Client: What is the target, and where is the site?

Consultant: It is a glutamyl-tRNA amidotransferase from the Parcubacteria group, possibly just one domain. The site is mostly helical, mixing a nonpolar patch with charged side chains and neighbouring loops. All structures and binding effects here are computational predictions, with no experimental measurements behind them.

Client: The target sequence is: MPIVKDIDTQIPDAMRAKDGARLSALRNLKAAFITEAIALKRTSALSDDAALAVIRRLVKQRKDSAQQFRKGKREELAVAEEVESKILEAFLPAQMSEAEIKKIAEGVKTKLGISDRSKLGQLIGSVMKEMKGRADGAVVKLVVEQLFT

The starting design, a 71-residue minibinder, is: MSEREVRELMREGRRLLRRLRRYGLEELAAAVEAVLRALRRGEVTEESFAFYRDFFREARYVLRRRRRRAQ

Folding the sequences together gives this model.
């Protein structure tokens, strides 16, 4: 199910459960999705890639706000921001560490029988396919390049 | 959608924009402002009108939540 549609199905559930923090996070997220669509001059649902970028931006904003609230000794507000941040993070795929990426890249390299740096692009592409979006392409490229040093 | 409906939506948007700015919801406010510009320029279809109306509804829910926290 597309992420934008998934949010729409979850809002009524949060309302019925009277889960104020979850409802607030979901409503903010939906508004941010539409805000982004308007910025892109669209009136249709965002792609999953664009939706994930919006989610990552909102998570960063909430973490930054929590830090500022703590600097101002506003602990209750900081905690509220962190609760909403964790709700939003649940929509993000788990991000793999460089060590985890390296382990998978080594396995793919061996499986494909690649030992030649001239096939670097093929290996990067295959590793990206194996990751299923759980790793940044720039990080994958860096890690894969290291396998030939 | 009629010119009357567009004018009514614009009035709702202007009220919403003022309140969003009052409560510091600047990203939502910027998007509402962009919609108001599109409506003023006549850049609206039946589909985009419905989309903008739904957006204002969602922005109002966010605003009501922020107002309760400010109390």
């Amino acid at each position: 199910m597309p992420i934008v549609k998934d949010i729409d199905t979850q809002i009524p559930d949060a309302m019925r459960a009277k889960d104020g923090a979850r409802l607030s996070a979901l409503r903010n997220l939906k508004a941010a999705f539409i805000t982004e669509a308007i910025a892109l001059k669209r009136t249709s649902a965002l792609s999953d890639d664009a939706a994930l970028a919006v989610i990552r931006r909102l998570v960063k904003q909430r973490k930054d706000s929590a830090q500022q609230f703590r600097k101002g000794k506003r602990e209750e507000l900081a905690v509220a921001e962190e609760v909403e941040s964790k709700i939003l993070e649940a929509f993000l795929p788990a991000q793999m560490s460089e060590a985890e990426i390296k382990k998978i890249a080594e396995g793919v390299k061996t499986k494909l029988g690649i030992s030649d740096r001239s096939k670097l692009g093929q290996l990067i592409g295959s590793v990206m396919k194996e990751m299923k979006g759980r790793a940044d392409g720039a990080v994958v490229k860096l890690v894969v390049e290291q396998l030939f040093t | 959608m009629s010119e009357r409906e567009v004018r009514e939506l614009m009035r709702e948007g202007r009220r919403l924009l003022r309140r969003l700015r009052r409560y510091g919801l600047e990203e939502l406010a910027a998007a509402v402002e962009a919609v108001l510009r599109a409506l003023r320029r006549g850049e609206v279809t039946e589909e985009s009108f419905a989309f903008y109306r739904d957006f204002f509804r969602e922005a109002r829910y966010v605003l009501r939540r922020r107002r309760r926290r400010a109390q």

What happens with A to V at binder position 31?

Consultant: The mutant underperforms the start in silico. The alanine, in the binder's second helix, rests against target T35 and I38. With valine, no reliable binding arrangement emerges, suggesting little room for a branched side chain.

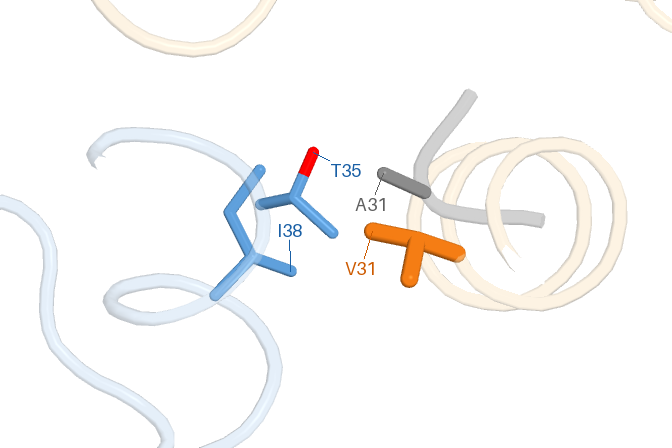
The A to V swap at position 31 beside target T35 and I38, with the old side chain gray, the new one orange and target residues blue. Dashes in these pictures mark polar contacts in a single prediction; the text counts only contacts that most of the models share.

Client: And E to V at position 58, in the third helix?

Consultant: Predicted binding is about the same, so the start remains the working design. Glutamate forms a salt bridge with target R27 and leans on K30. Valine gives up the bridge but touches both K30 and A31, which may compensate.

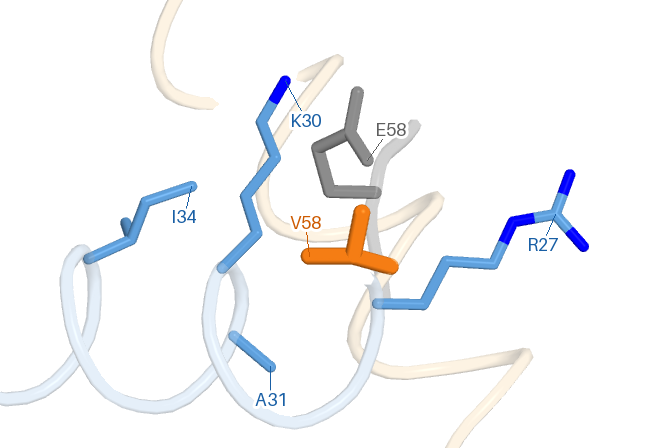
E to V at position 58, with target R27, K30, A31 and I34.

Client: What about L to R at position 28 together with E to P at position 58?

Consultant: This mutant is predicted to bind more weakly, and it sits differently on the target. The second-helix leucine only grazes target A31 and T35. Arginine hydrogen-bonds to target S24 and N28 and meets A31, but also lies against the similarly positive R27. Proline loses the glutamate's contacts and may distort the helix. Either swap could be responsible.

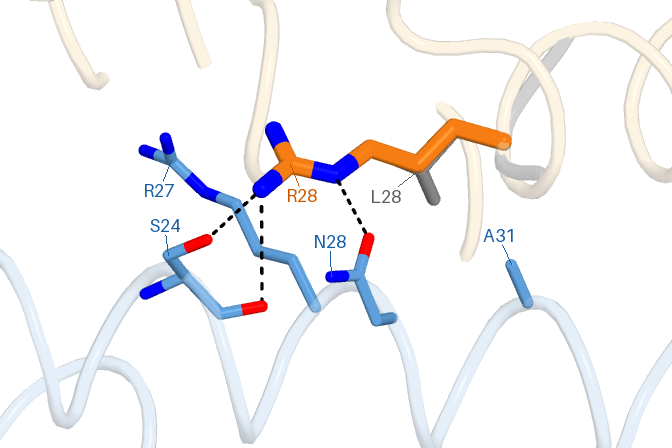
L to R at position 28, with the old binder overlaid on the new pose, near target S24, R27, N28 and A31.

Client: How does E to M at position 58 do?

Consultant: It underperforms in silico. Methionine trades the bridge to target R27 for contact with K30 and A31, just as valine does, so the contacts don't explain their different outcomes.

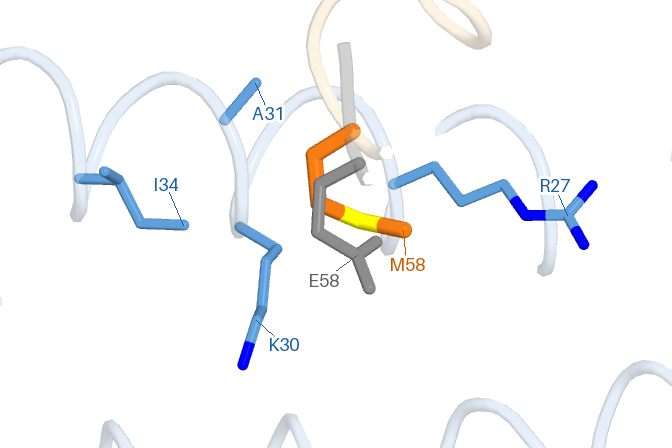
E to M at position 58, beside target R27, K30, A31 and I34.

Client: And E to T at position 47?

Consultant: Predicted binding is essentially unchanged, and the swap is not kept. This third-helix glutamate only skims target T43, and threonine has no lasting contact. Salt bridges appear elsewhere, from binder D54 to target K30 and binder R69 to target E84, without a net gain.

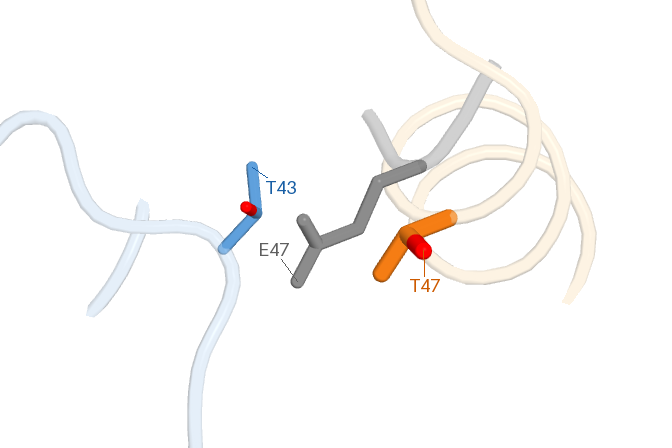
E to T at position 47, near target T43.

Client: What does A to I at position 34 do?

Consultant: The mutant is predicted to bind more tightly and becomes the working design. Alanine, in the second helix, hardly reaches target I38, whereas isoleucine settles against it. The larger nonpolar side chain probably fills a gap and shields that surface from water.

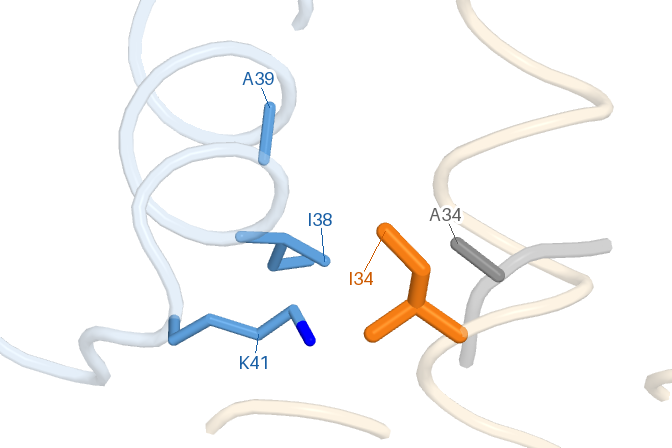
A to I at position 34, with target I38, A39 and K41.

Client: What about E to H at both positions 27 and 58?

Consultant: That underperforms the working design by a wide margin in silico. At binder position 27, in the second helix, either residue only brushes target T35. Histidine 58 lies against target R27, K30 and A31 but, being mostly neutral, loses the salt bridge. Binder R57 no longer sits near the like-charged target K30. The blame cannot be divided between the swaps.

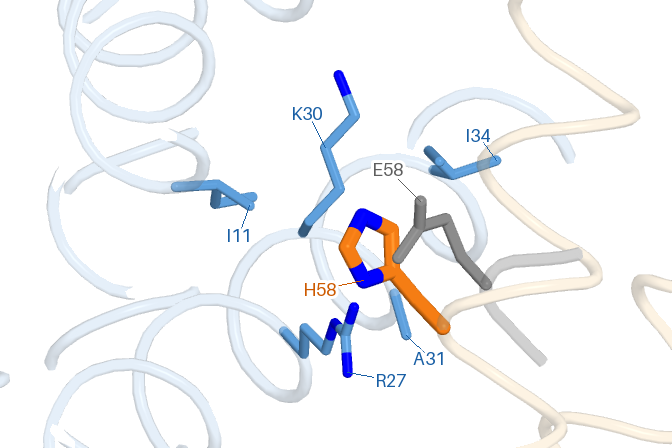
E to H at position 58, among target I11, R27, K30, A31 and I34.

Client: And F to L at position 51 with R to K at position 69?

Consultant: Weaker binding is predicted. Both are in the third helix. Phenylalanine covers target I34, I38 and T43; the smaller leucine misses I38, and binder Y52 loses T43. Arginine bridges to target E81 and E84. Lysine keeps E81, touches L77 and gains a backbone hydrogen bond with R74, but drops E84. Either loss might matter.

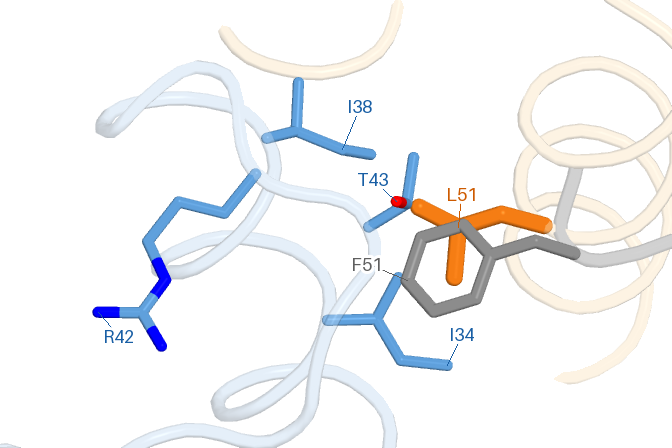
F to L at position 51, alongside target I34, I38, R42 and T43.

Client: How about F to Y at position 55?

Consultant: It outperforms the working design in silico and is carried forward. The third-helix ring still lies on target I34 and I38, and now also contacts and hydrogen-bonds to T35. Tyrosine seems to suit a nonpolar patch with a hydroxyl group at its edge.

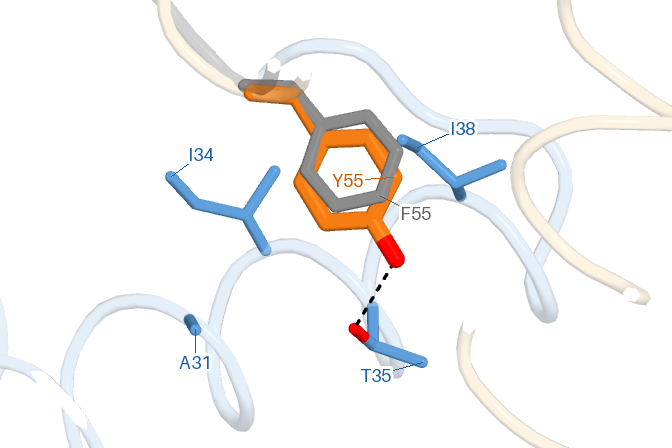
F to Y at position 55, with target A31, I34, T35 and I38.

Client: What comes of V to N at position 62?

Consultant: Predicted binding is far weaker. Valine, in the third helix, nestles against target N28, while the asparagine mutant has no dependable placement. Nonpolar packing may matter here despite the polar partner, and asparagine is also a poor helix former.

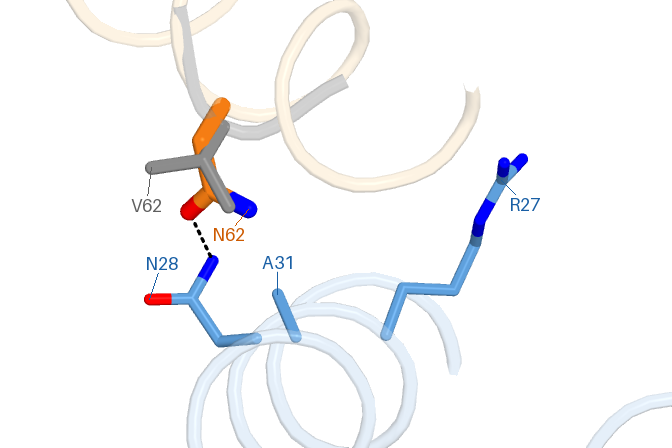
V to N at position 62, near target R27, N28 and A31.

Client: And E to T at position 27?

Consultant: The mutant underperforms heavily in silico. Glutamate only grazes target T35 and Q61, threonine grazes T35, and binder R65 is no longer close to the positive target R62. These contacts don't explain the drop. Histidine here also belongs to a poorly faring mutant, so the negative charge may be useful.

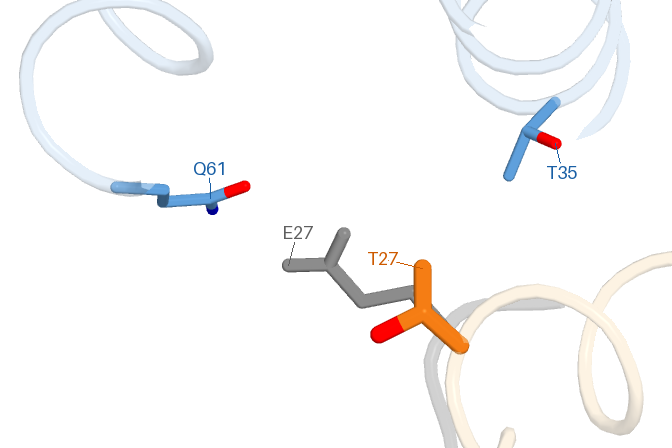
E to T at position 27, beside target T35 and Q61.

Client: What about R to Y at position 65 plus R to H at position 69?

Consultant: Together they are predicted to bind much more weakly. Both third-helix arginines bridge to target E81 and E84, and R65 hydrogen-bonds to target S24. Tyrosine merely rests on S24, and histidine has no consistent contact. Binder E58 shifts from target A31 toward I34, and binder Y55 stops packing against target T35. Losing the charge pairing probably outweighs relieving the repulsion between binder R65 and target R62, though neither swap is isolated.

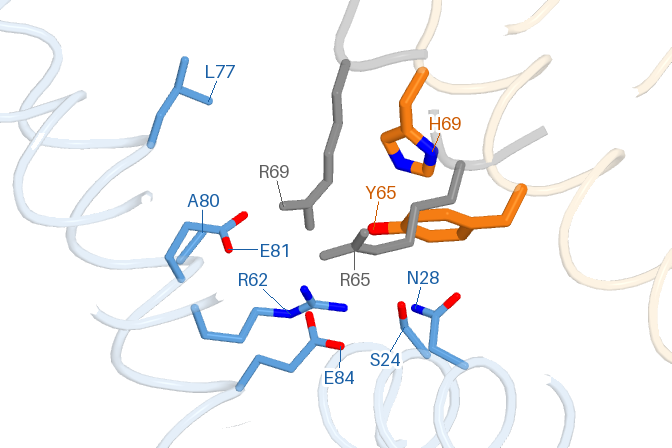
R to Y at position 65 and R to H at position 69, with target residues including S24, R62, E81 and E84.

Client: How does V to A at position 35 fare?

Consultant: It underperforms sharply in silico. The second-helix valine presses on target I38, which alanine fails to reach. Binder Y52 picks up contact with I38, while binder R65 loses its bridge to target E81. Shrinking this side chain probably loosens the nonpolar core of the interface.

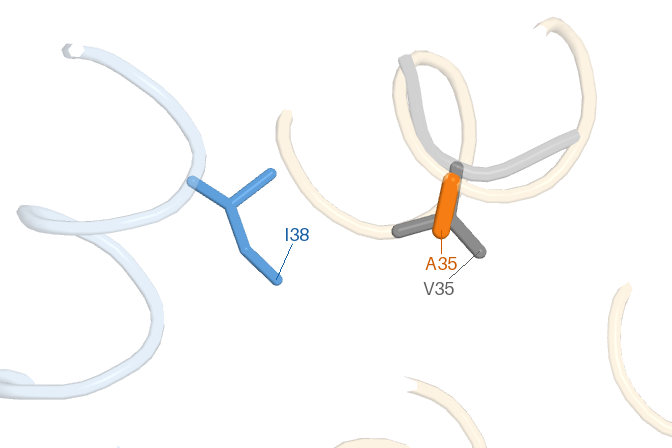
V to A at position 35, next to target I38.

Client: And M to P at position 1?

Consultant: The prediction is weaker binding. Neither residue at this loop end of the binder stays in touch with the target, so the contacts offer no explanation.

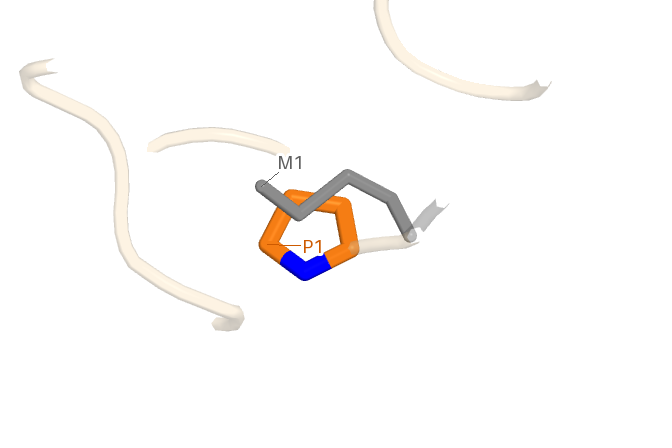
M to P at position 1, with no target residue close enough to draw.

Client: What about I to W at position 34 with Y to Q at position 55?

Consultant: This pair is predicted to bind far more weakly, with no trustworthy pose. The isoleucine sits against target I38 and K41, and the tyrosine covers target I34, T35 and I38, hydrogen-bonding to T35. Tryptophan may be too bulky, or glutamine may poorly replace the ring, or both.

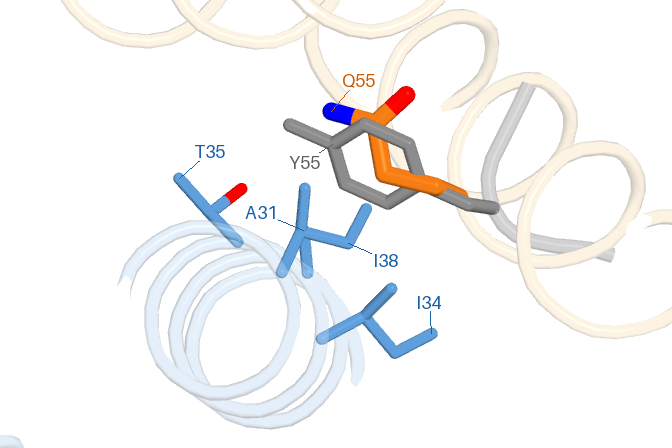
Y to Q at position 55, with target A31, I34, T35 and I38.

Client: And A to K at position 31?

Consultant: In silico it underperforms by a large margin. Alanine fits against target T35 and I38, but with lysine the binder finds no convincing position. As with valine, crowding is a likely cause, and burying a charge could add to the cost.

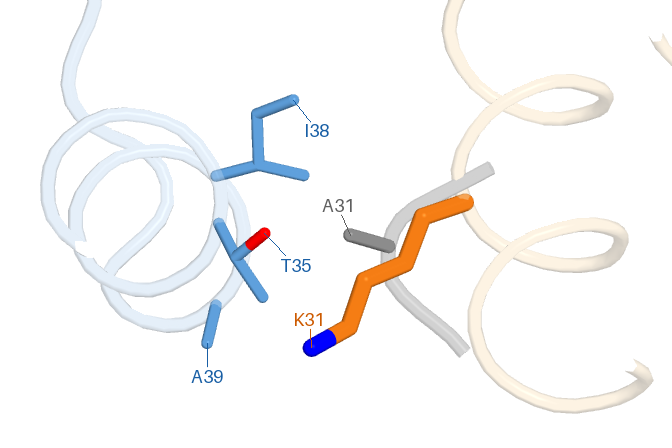
A to K at position 31, near target T35, I38 and A39.

Client: What happens with Y to F at position 61 and R to A at position 64?

Consultant: The mutant is predicted to bind more tightly, and both third-helix swaps join the working design. Phenylalanine keeps the tyrosine's contacts with target S24 and R27. Alanine makes no lasting contact but removes a positive charge near target R27. Reduced repulsion is plausible, although neither swap can be credited alone.

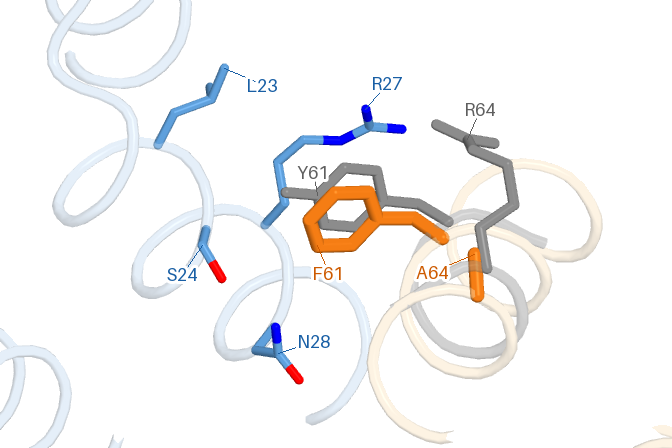
Y to F at position 61 and R to A at position 64, with target L23, S24, R27 and N28.

Client: And A to V at position 59?

Consultant: It underperforms the working design in silico. Neither residue holds a contact with the target, but binder V62 loses its contact with target N28. The branched side chain may disturb how the third helix sits.

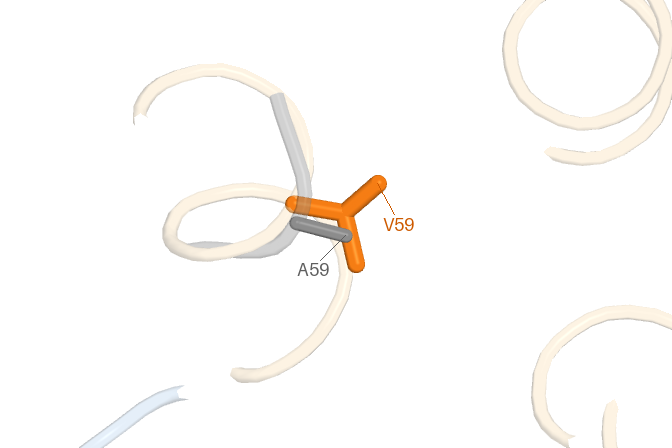
A to V at position 59, with no target residue near enough to show.

Client: Which design is best overall?

Consultant: The one carrying A to I at position 34, F to Y at 55, Y to F at 61 and R to A at 64. It is predicted to bind far more tightly than the start, with a confidently modelled interface.

Its sequence is: MSEREVRELMREGRRLLRRLRRYGLEELAAAVEIVLRALRRGEVTEESFAFYRDYFREARFVLARRRRRAQ

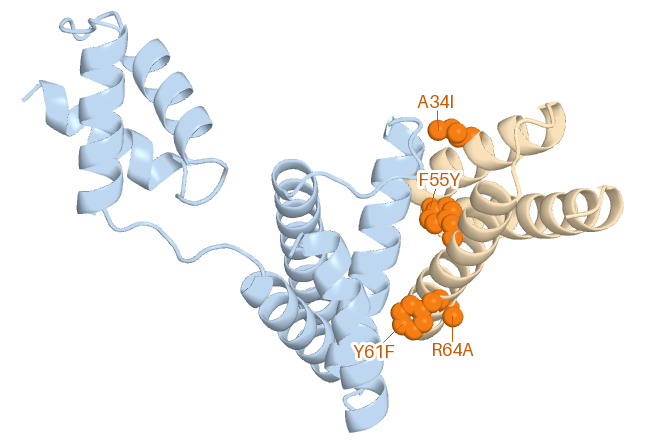
The whole final complex, with the target pale blue, the binder pale orange and side chains that differ from the start as orange spheres.

Client: So what does this target want from a binder?

Consultant: The predictions favor close nonpolar packing around target I34 and I38. On the binder, that means a small alanine at 31, isoleucine at 34, valine at 35, probably phenylalanine at 51, and tyrosine at 55, which also hydrogen-bonds to target T35. Further along, they favor an aromatic ring at 61 against target S24 and R27, valine at 62 against target N28, and arginines at 65 and 69 facing target E81 and E84.

Glutamate looks worth keeping at binder position 27, for unclear reasons. At 58 it pairs with target R27, though valine does about as well. The predictions argue against enlarging binder position 31, shrinking 35, putting asparagine at 62 or valine at 59, or removing the arginines at 65 and 69 together. More tentatively, they favor limiting positive charge near target R27.